Nanobody substitutions against a Comamonas DUF4224 protein

The target is a DUF4224 domain-containing protein from Comamonas, and the sequence used here may be one domain of it.

Target sequence: MTGFLTKEERRELTGYRNQSPQIAWLKSKGLPFQIDEDRLIVMRSHVQQWIEGKPLVKSKGVNFSAVK

Starting nanobody sequence: EVQLVESGGGLVQAGGSLRLSCAASGRTSSLNIMGWFRQAPGKERTFVARILLALALTYYADSVKGRFTISRDNAKNTVYLQMNSLKPEDTAIYYCAADPGHSTGDGYDYWGQGTQVTVSS

Computed backbone of the complex, before any changes:
């Protein structure tokens, strides 16, 4: 089970209560996310890769890797 | 603003242990990542370990994996570096660093003054 961040974990990670600024923060850091029926989904494994400073690979499109 | 104060450094024999602490004060609620760096005499400052405060996710330099552990307190104002199986090459000034994580900047904006760790053979 890959594990998704809980609502509280997303709030603590991003520093924002509301979803719209949380999404903006995730974009600014290059962290991948998905919107599923208006729910913000962030995979715990992607956060781990971000803290490690490794590029996140996508099948196509924008590279979401974080610099750290 | 945020101030970082390291403590716990000292002189220890090879194979020994030390526990460093870094206390953050000021506007600490904005902190996102904290970490440890070290600088040996005549060398560049290098990464040791970091922790994502919200989730307690950690990452280590290869040279310290399995020997050092970074952790944080419940209030997320203090981080620790437990250093075991110390080697003479671990001798350095150890710096605490913090990244506020807001969209206007990346990297470590705040740094402590450092604490000396000396490992004798």

Residues are numbered sequentially along each chain, not by an antibody scheme. All structures and effects on binding described here come from computational prediction, not from experiment.

The site is mostly helical. Its hydrophobic residues include Leu5, Leu13, Trp25, Val47, Trp50 and Ile51, alongside polar ones such as Glu9, Glu12, Lys29, Gln48 and Glu52. The starting nanobody lays CDR2 across the target's Leu13 and the stretch from Val47 to Glu52. CDR1 meets Leu13, Trp50 and Ile51, while the CDR3 backbone hydrogen bonds to Trp25 and Lys29. Each mutant is built on the best design so far, called the baseline, and compared with it.

Mutant 1. G101K, in CDR3, is predicted to stabilize the complex and becomes the baseline. Gly101 hydrogen bonds to the target's Trp25 and Lys29 through its backbone. Lysine keeps the Trp25 bond and reaches its side chain to the backbone of the target's Glu12, while the binder's Ser103 picks up a bond to Lys29. The added link plausibly outweighs the losses in CDR1, where Asn32 lets go of the target's Leu13 backbone and Ile33 leaves the target's Ile51.

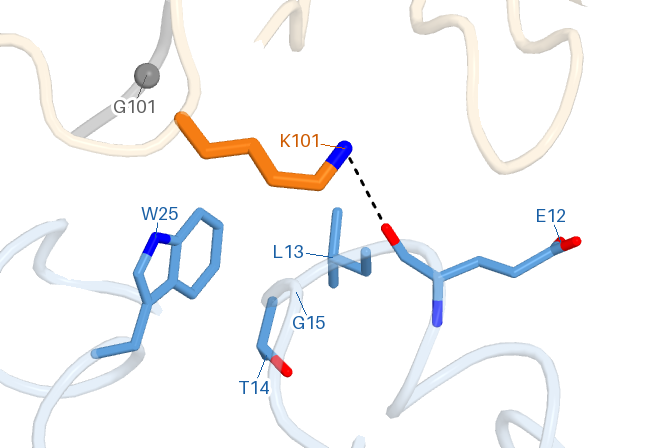
G101K near the target's Glu12 and Trp25, with the old binder laid onto the new pose, the old side chain gray, the new one orange and target residues blue. In every panel, a dashed line is a polar contact in that particular model; the text follows the consensus of the predictions, so the two can differ.

Mutant 2. S103W, also in CDR3, is less likely to bind, by the model, and is dropped. Ser103 hydrogen bonds to the target's Lys58 and, through its backbone, to Lys29. Tryptophan only grazes these lysines, so it appears to give up polar contacts without finding a surface for its ring.

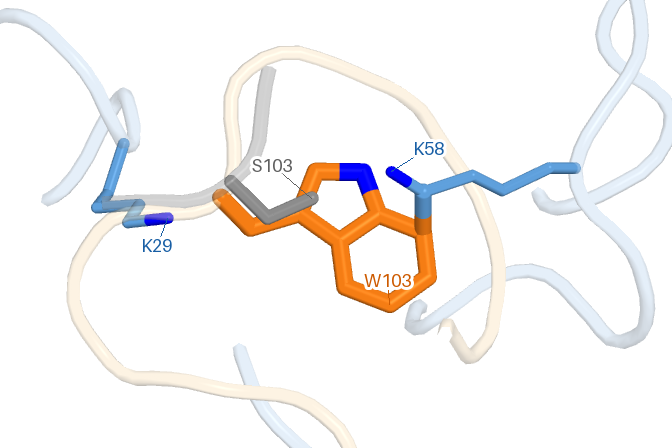
S103W beside the target's Lys29 and Lys58.

Mutant 3. Y59R, in CDR2, is predicted to destabilize the complex greatly, so tyrosine stays. Tyr59 rests against the target's Glu52. Arginine does too and adds a hydrogen bond to that residue's backbone, while the binder's Ile33 regains the target's Ile51. A positive charge beside a glutamate looks attractive, but no salt bridge appears, and the contacts do not explain the penalty.

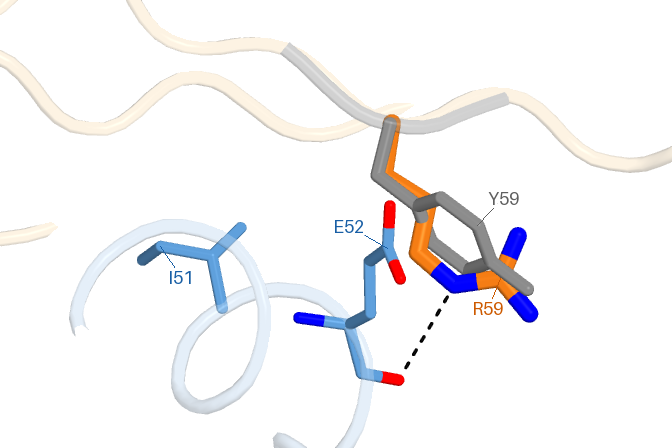
Y59R with the target's Ile51 and Glu52.

Mutant 4. With N32H, in CDR1, the model finds binding less likely, and the baseline is unchanged. Asn32 only brushes the target's Leu13, Trp25 and Trp50, whereas histidine packs against both tryptophans. However, the binder's Lys101 loses its bond to the target's Glu12 backbone. That loss, or the cost of placing a polar ring against hydrophobic residues, may outweigh the packing.

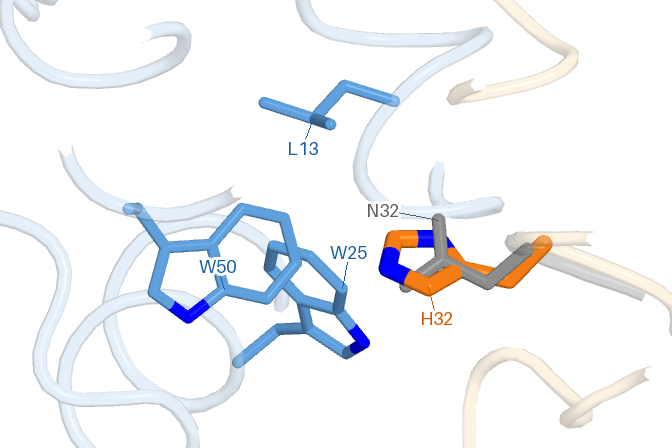
N32H among the target's Leu13, Trp25 and Trp50.

Mutant 5. D109I, in CDR3, leaves predicted stability about the same and is not kept. Asp109 is barely in reach of the target's Lys58, and isoleucine has no consistent partner. Elsewhere the binder's Phe37 and Trp111 meet the target's Val57, and the binder's Arg45 meets Phe64, without evident benefit. Position 109 seems peripheral.

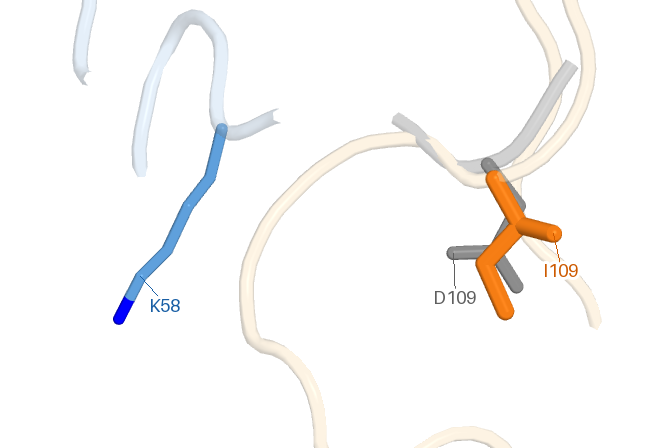
D109I near the target's Lys58.

Mutant 6. L52M, in CDR2, makes binding far less likely, by the model, and is discarded. Leu52 sits against the target's Leu13 and Ile51. With methionine the nanobody cannot be placed reliably, so the new contacts are unknown. Both side chains are hydrophobic, which suggests that leucine's compact, branched shape matters here.

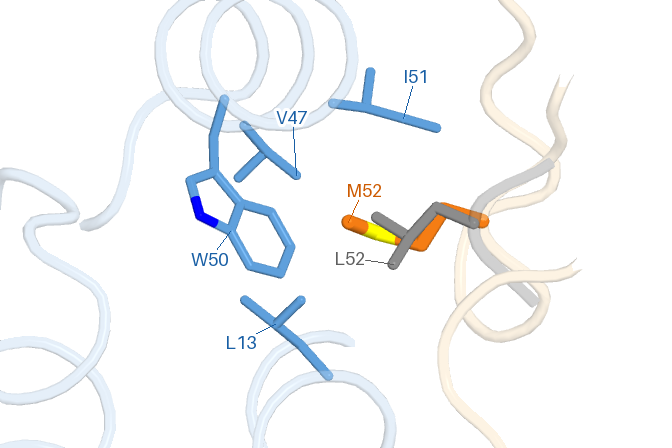
L52M with the target's Leu13, Val47, Trp50 and Ile51.

Mutant 7. N32L, in CDR1, is predicted to stabilize the complex and is carried forward. Where asparagine makes only glancing contact, leucine packs against the target's Trp25. A nonpolar side chain probably suits the indole ring better than asparagine or histidine, since it has no polar group to strip of water. The gain comes despite the loss of a salt bridge between framework Lys76 and the target's Glu12.

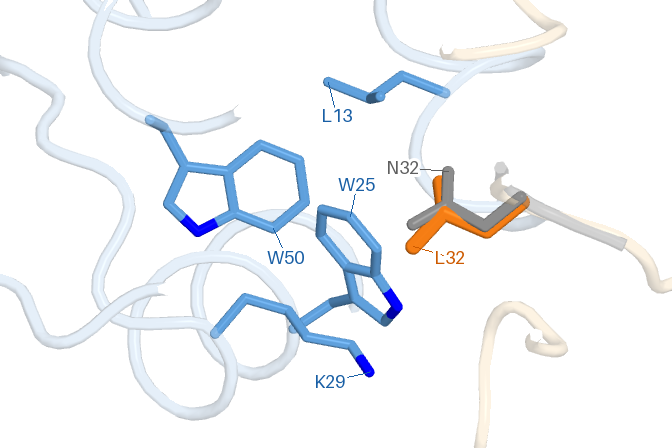
N32L with the target's Leu13, Trp25, Lys29 and Trp50.

Mutant 8. Together, L55F and L57V in CDR2 are predicted to destabilize the complex severely, and neither is kept. Leu55 lies against the target's Leu5, Glu9 and Val47. Phenylalanine keeps these and adds Leu13, which the binder's Ala54 stops touching. Leu57 covers the target's Val47 and Gln48, but the shorter valine reaches only Gln48. Crowding at one position or underfilling at the other could be responsible, and this mutant cannot separate them.

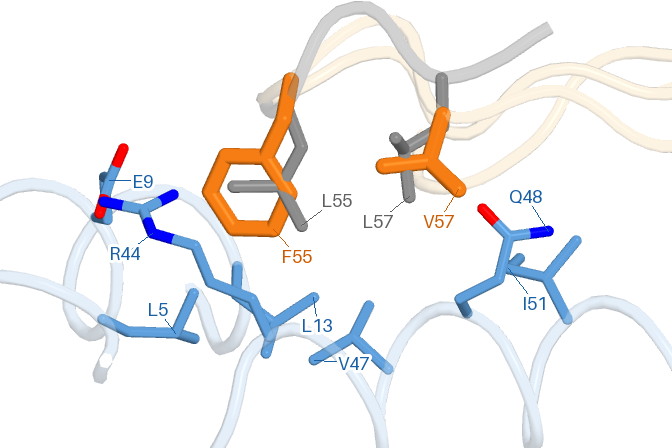
L55F and L57V with the target's Leu5, Glu9, Leu13, Val47 and Gln48.

Mutant 9. Combining Y59R in CDR2 with H102S in CDR3 gives a design that is far less likely to bind, by the model, and the baseline stands. The pose shifts, with arginine lying against the target's Glu52 as tyrosine does. His102 packs against the target's Tyr16, while serine loses that contact and only skims Lys29. Y59R carries a large predicted penalty alone in mutant 3, so the serine's share is uncertain.

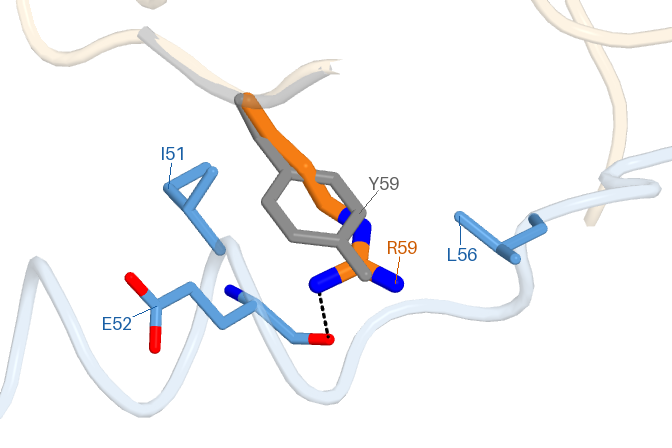
Y59R near the target's Ile51, Glu52 and Leu56, with the old binder laid onto the new pose.

Mutant 10. H102F, in CDR3, makes little difference to predicted binding and is not adopted. Phenylalanine keeps histidine's contact with the target's Tyr16 and extends to Trp25. Either ring seems acceptable beside these aromatic residues, and the extra packing brings no clear advantage.

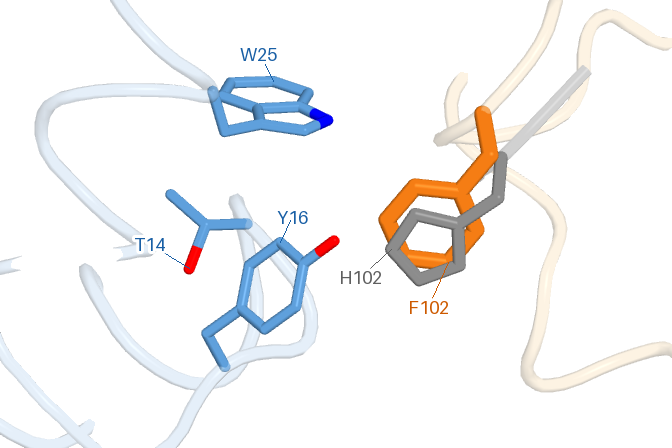
H102F with the target's Thr14, Tyr16 and Trp25.

Mutant 11. Y59D in CDR2, paired with H102F in CDR3, is more likely to bind, by the model, and both substitutions enter the baseline. Phe102 again packs against the target's Tyr16 and Trp25. Asp59 takes over tyrosine's contact with the target's Glu52, bringing negative charges close together, and the pose shifts. Since H102F alone is neutral, the aspartate probably supplies the gain, by itself or in concert with the phenylalanine. Like charges normally repel, so the contacts leave this result unexplained.

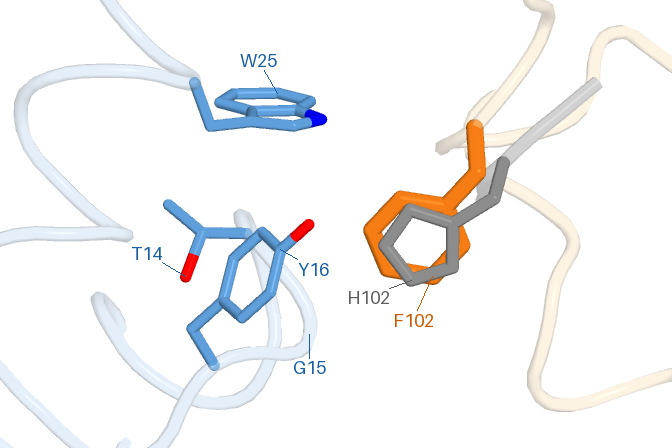
H102F with the target's Thr14, Gly15, Tyr16 and Trp25.

Mutant 12. K101N, in CDR3, is predicted to destabilize the complex, so lysine remains. Both residues hydrogen bond through their backbone to the target's Trp25 and Lys29, but the shorter asparagine lacks lysine's bond to the Glu12 backbone. The binder's Phe102 also comes away from the target's Tyr16 and Trp25. Together with mutant 1, this suggests that lysine's reach helps anchor the loop.

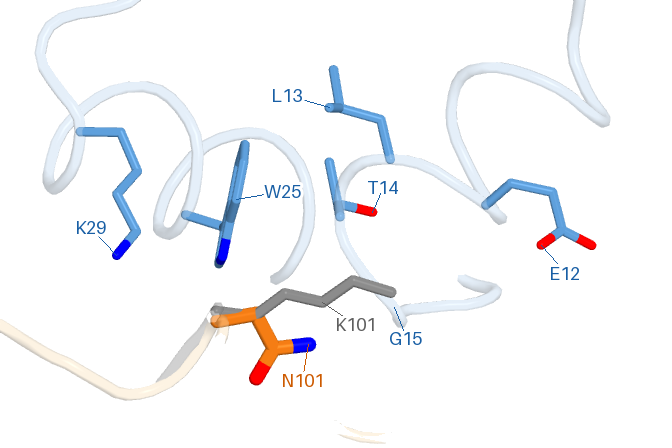
K101N with the target's Glu12, Trp25 and Lys29.

Mutant 13. For L32Y in CDR1 with I51V in CDR2, the model predicts a much less stable complex, and both are dropped. Tyrosine keeps leucine's contact with the target's Trp25, spreads onto Lys29 and Trp50, and hydrogen bonds to Lys54. The binder's residue 51 hardly touches the target in either form. The pose shifts: Ile33 yields the target's Trp50 to Leu52, and Asp59 meets the target's Ile51. The bulky tyrosine may displace the nanobody, but valine could also alter the support of CDR2, so the cause is unresolved.

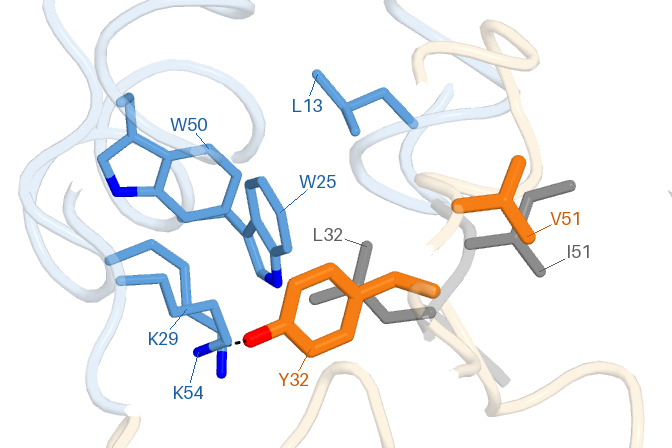
L32Y and I51V with the target's Trp25, Lys29, Trp50 and Lys54.

Mutant 14. A54S and D59Y, both in CDR2, make binding less likely, by the model, and are not retained. Ala54 touches the target's Glu12 and Leu13, while the more polar serine keeps only Glu12. Tyrosine stays against the target's Glu52 and removes the like-charge pairing. The binder's Arg50 gains a bond to the Glu52 backbone, and its Asp99 meets the target's Lys54. The outcome fits a preference for Asp59, although the lost Leu13 contact could also account for it.

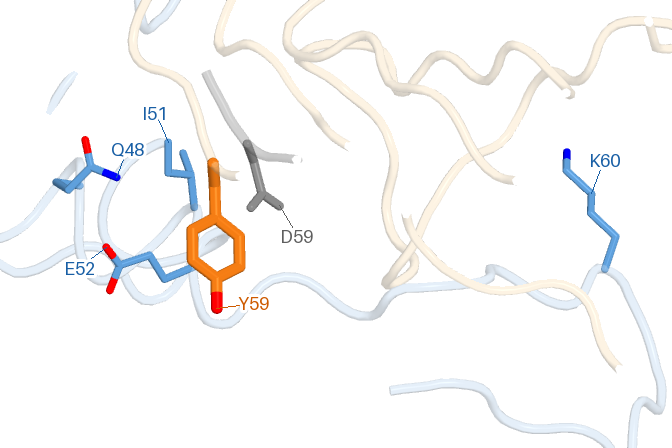
D59Y with the target's Gln48, Ile51, Glu52 and Lys60.

Mutant 15. T58Q, in CDR2, has essentially no effect on predicted stability, and threonine stays. Either residue hydrogen bonds to the target's Gln48 through its own backbone, which probably explains why the side chain matters little. The binder's Ile33 loses contact with the target's Trp50 at no apparent cost.

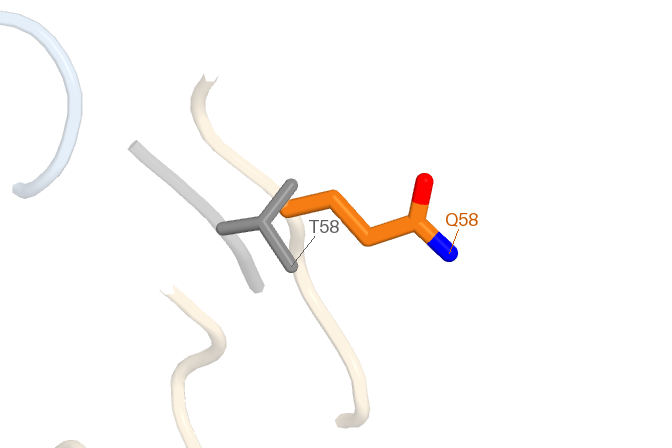
T58Q, with no target residue close enough to be drawn.

Mutant 16. L57N, in CDR2, is predicted to destabilize the complex sharply and is set aside. Leu57 packs against the target's Val47 and Gln48, and with asparagine the model settles on no dependable arrangement. The two side chains are similar in size, so the likely problem is a polar amide where Val47 needs hydrophobic cover.

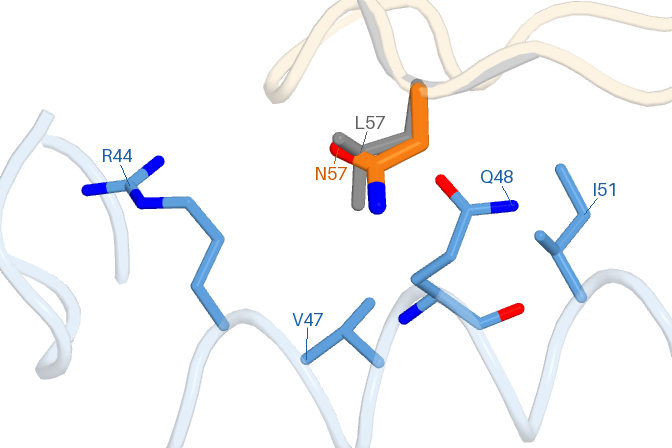
L57N near the target's Val47 and Gln48, with the mutant laid onto the earlier design's pose.

Mutant 17. L55F alone, in CDR2, is far less likely to bind, by the model, so leucine is kept. As in mutant 8, phenylalanine retains the target's Leu5, Glu9 and Val47 and adds Leu13. The rigid ring presumably fits this space poorly despite touching more of it. This substitution could explain the earlier result by itself, leaving the effect of L57V unknown.

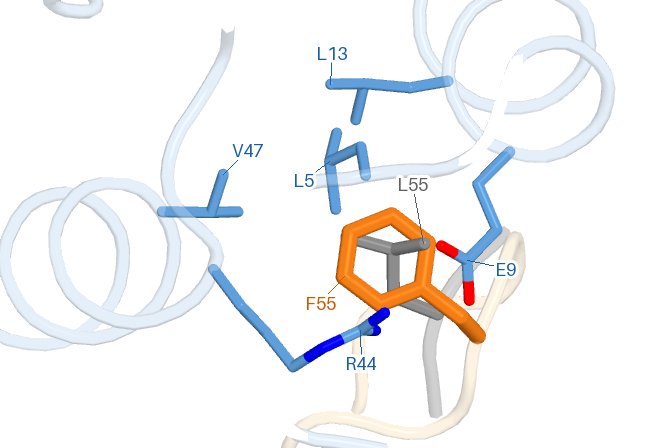
L55F with the target's Leu5, Glu9, Leu13 and Val47.

Mutant 18. R50F, in CDR2, brings a large predicted destabilization, and the baseline holds. Arg50 both packs against the target's Ile51 and hydrogen bonds to its backbone. With phenylalanine, no trustworthy pose emerges. The ring cannot donate that hydrogen bond, which suggests that hydrophobic bulk alone is insufficient here.

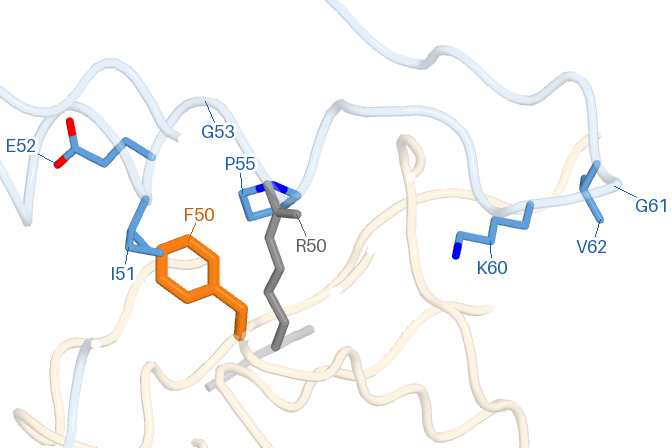
R50F near the target's Ile51, Glu52 and Gly53.

The best design overall is mutant 11, which differs from the start by N32L, Y59D, G101K and H102F. By the model, it is far more likely to bind than the starting nanobody, and its interface is predicted with confidence.

Final nanobody sequence: EVQLVESGGGLVQAGGSLRLSCAASGRTSSLLIMGWFRQAPGKERTFVARILLALALTDYADSVKGRFTISRDNAKNTVYLQMNSLKPEDTAIYYCAADPKFSTGDGYDYWGQGTQVTVSS

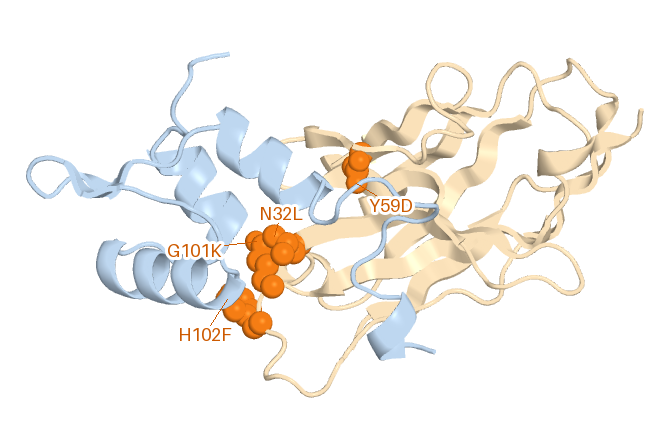
The final complex, with the target pale blue, the binder pale orange and the side chains that differ from the start as orange spheres.

Against this target, the predictions favor a closely fitted hydrophobic CDR2, with Leu52 on the target's Leu13, Leu55 on Leu5, Glu9 and Val47, and Leu57 on Val47 and Gln48. Beside these, they favor long hydrogen bond donors that reach the target's backbone: Arg50 to Ile51 and Lys101 to Glu12. Leucine is the preferred residue at binder position 32, against the target's Trp25, and either histidine or phenylalanine serves at 102, against Tyr16. At 59, aspartate with Phe102 is favored and arginine is strongly disfavored, for reasons the contacts do not reveal. Positions 58 and 109 tolerate the substitutions tried.

The predictions argue against methionine at 52, phenylalanine at 50 or 55, asparagine at 57 or 101, histidine at 32 and tryptophan at 103. Extra contacts and apparent charge matching are unreliable guides here. The model favors side chains that fit the hydrophobic surface without crowding it and that preserve the hydrogen bonds from Arg50 and Lys101.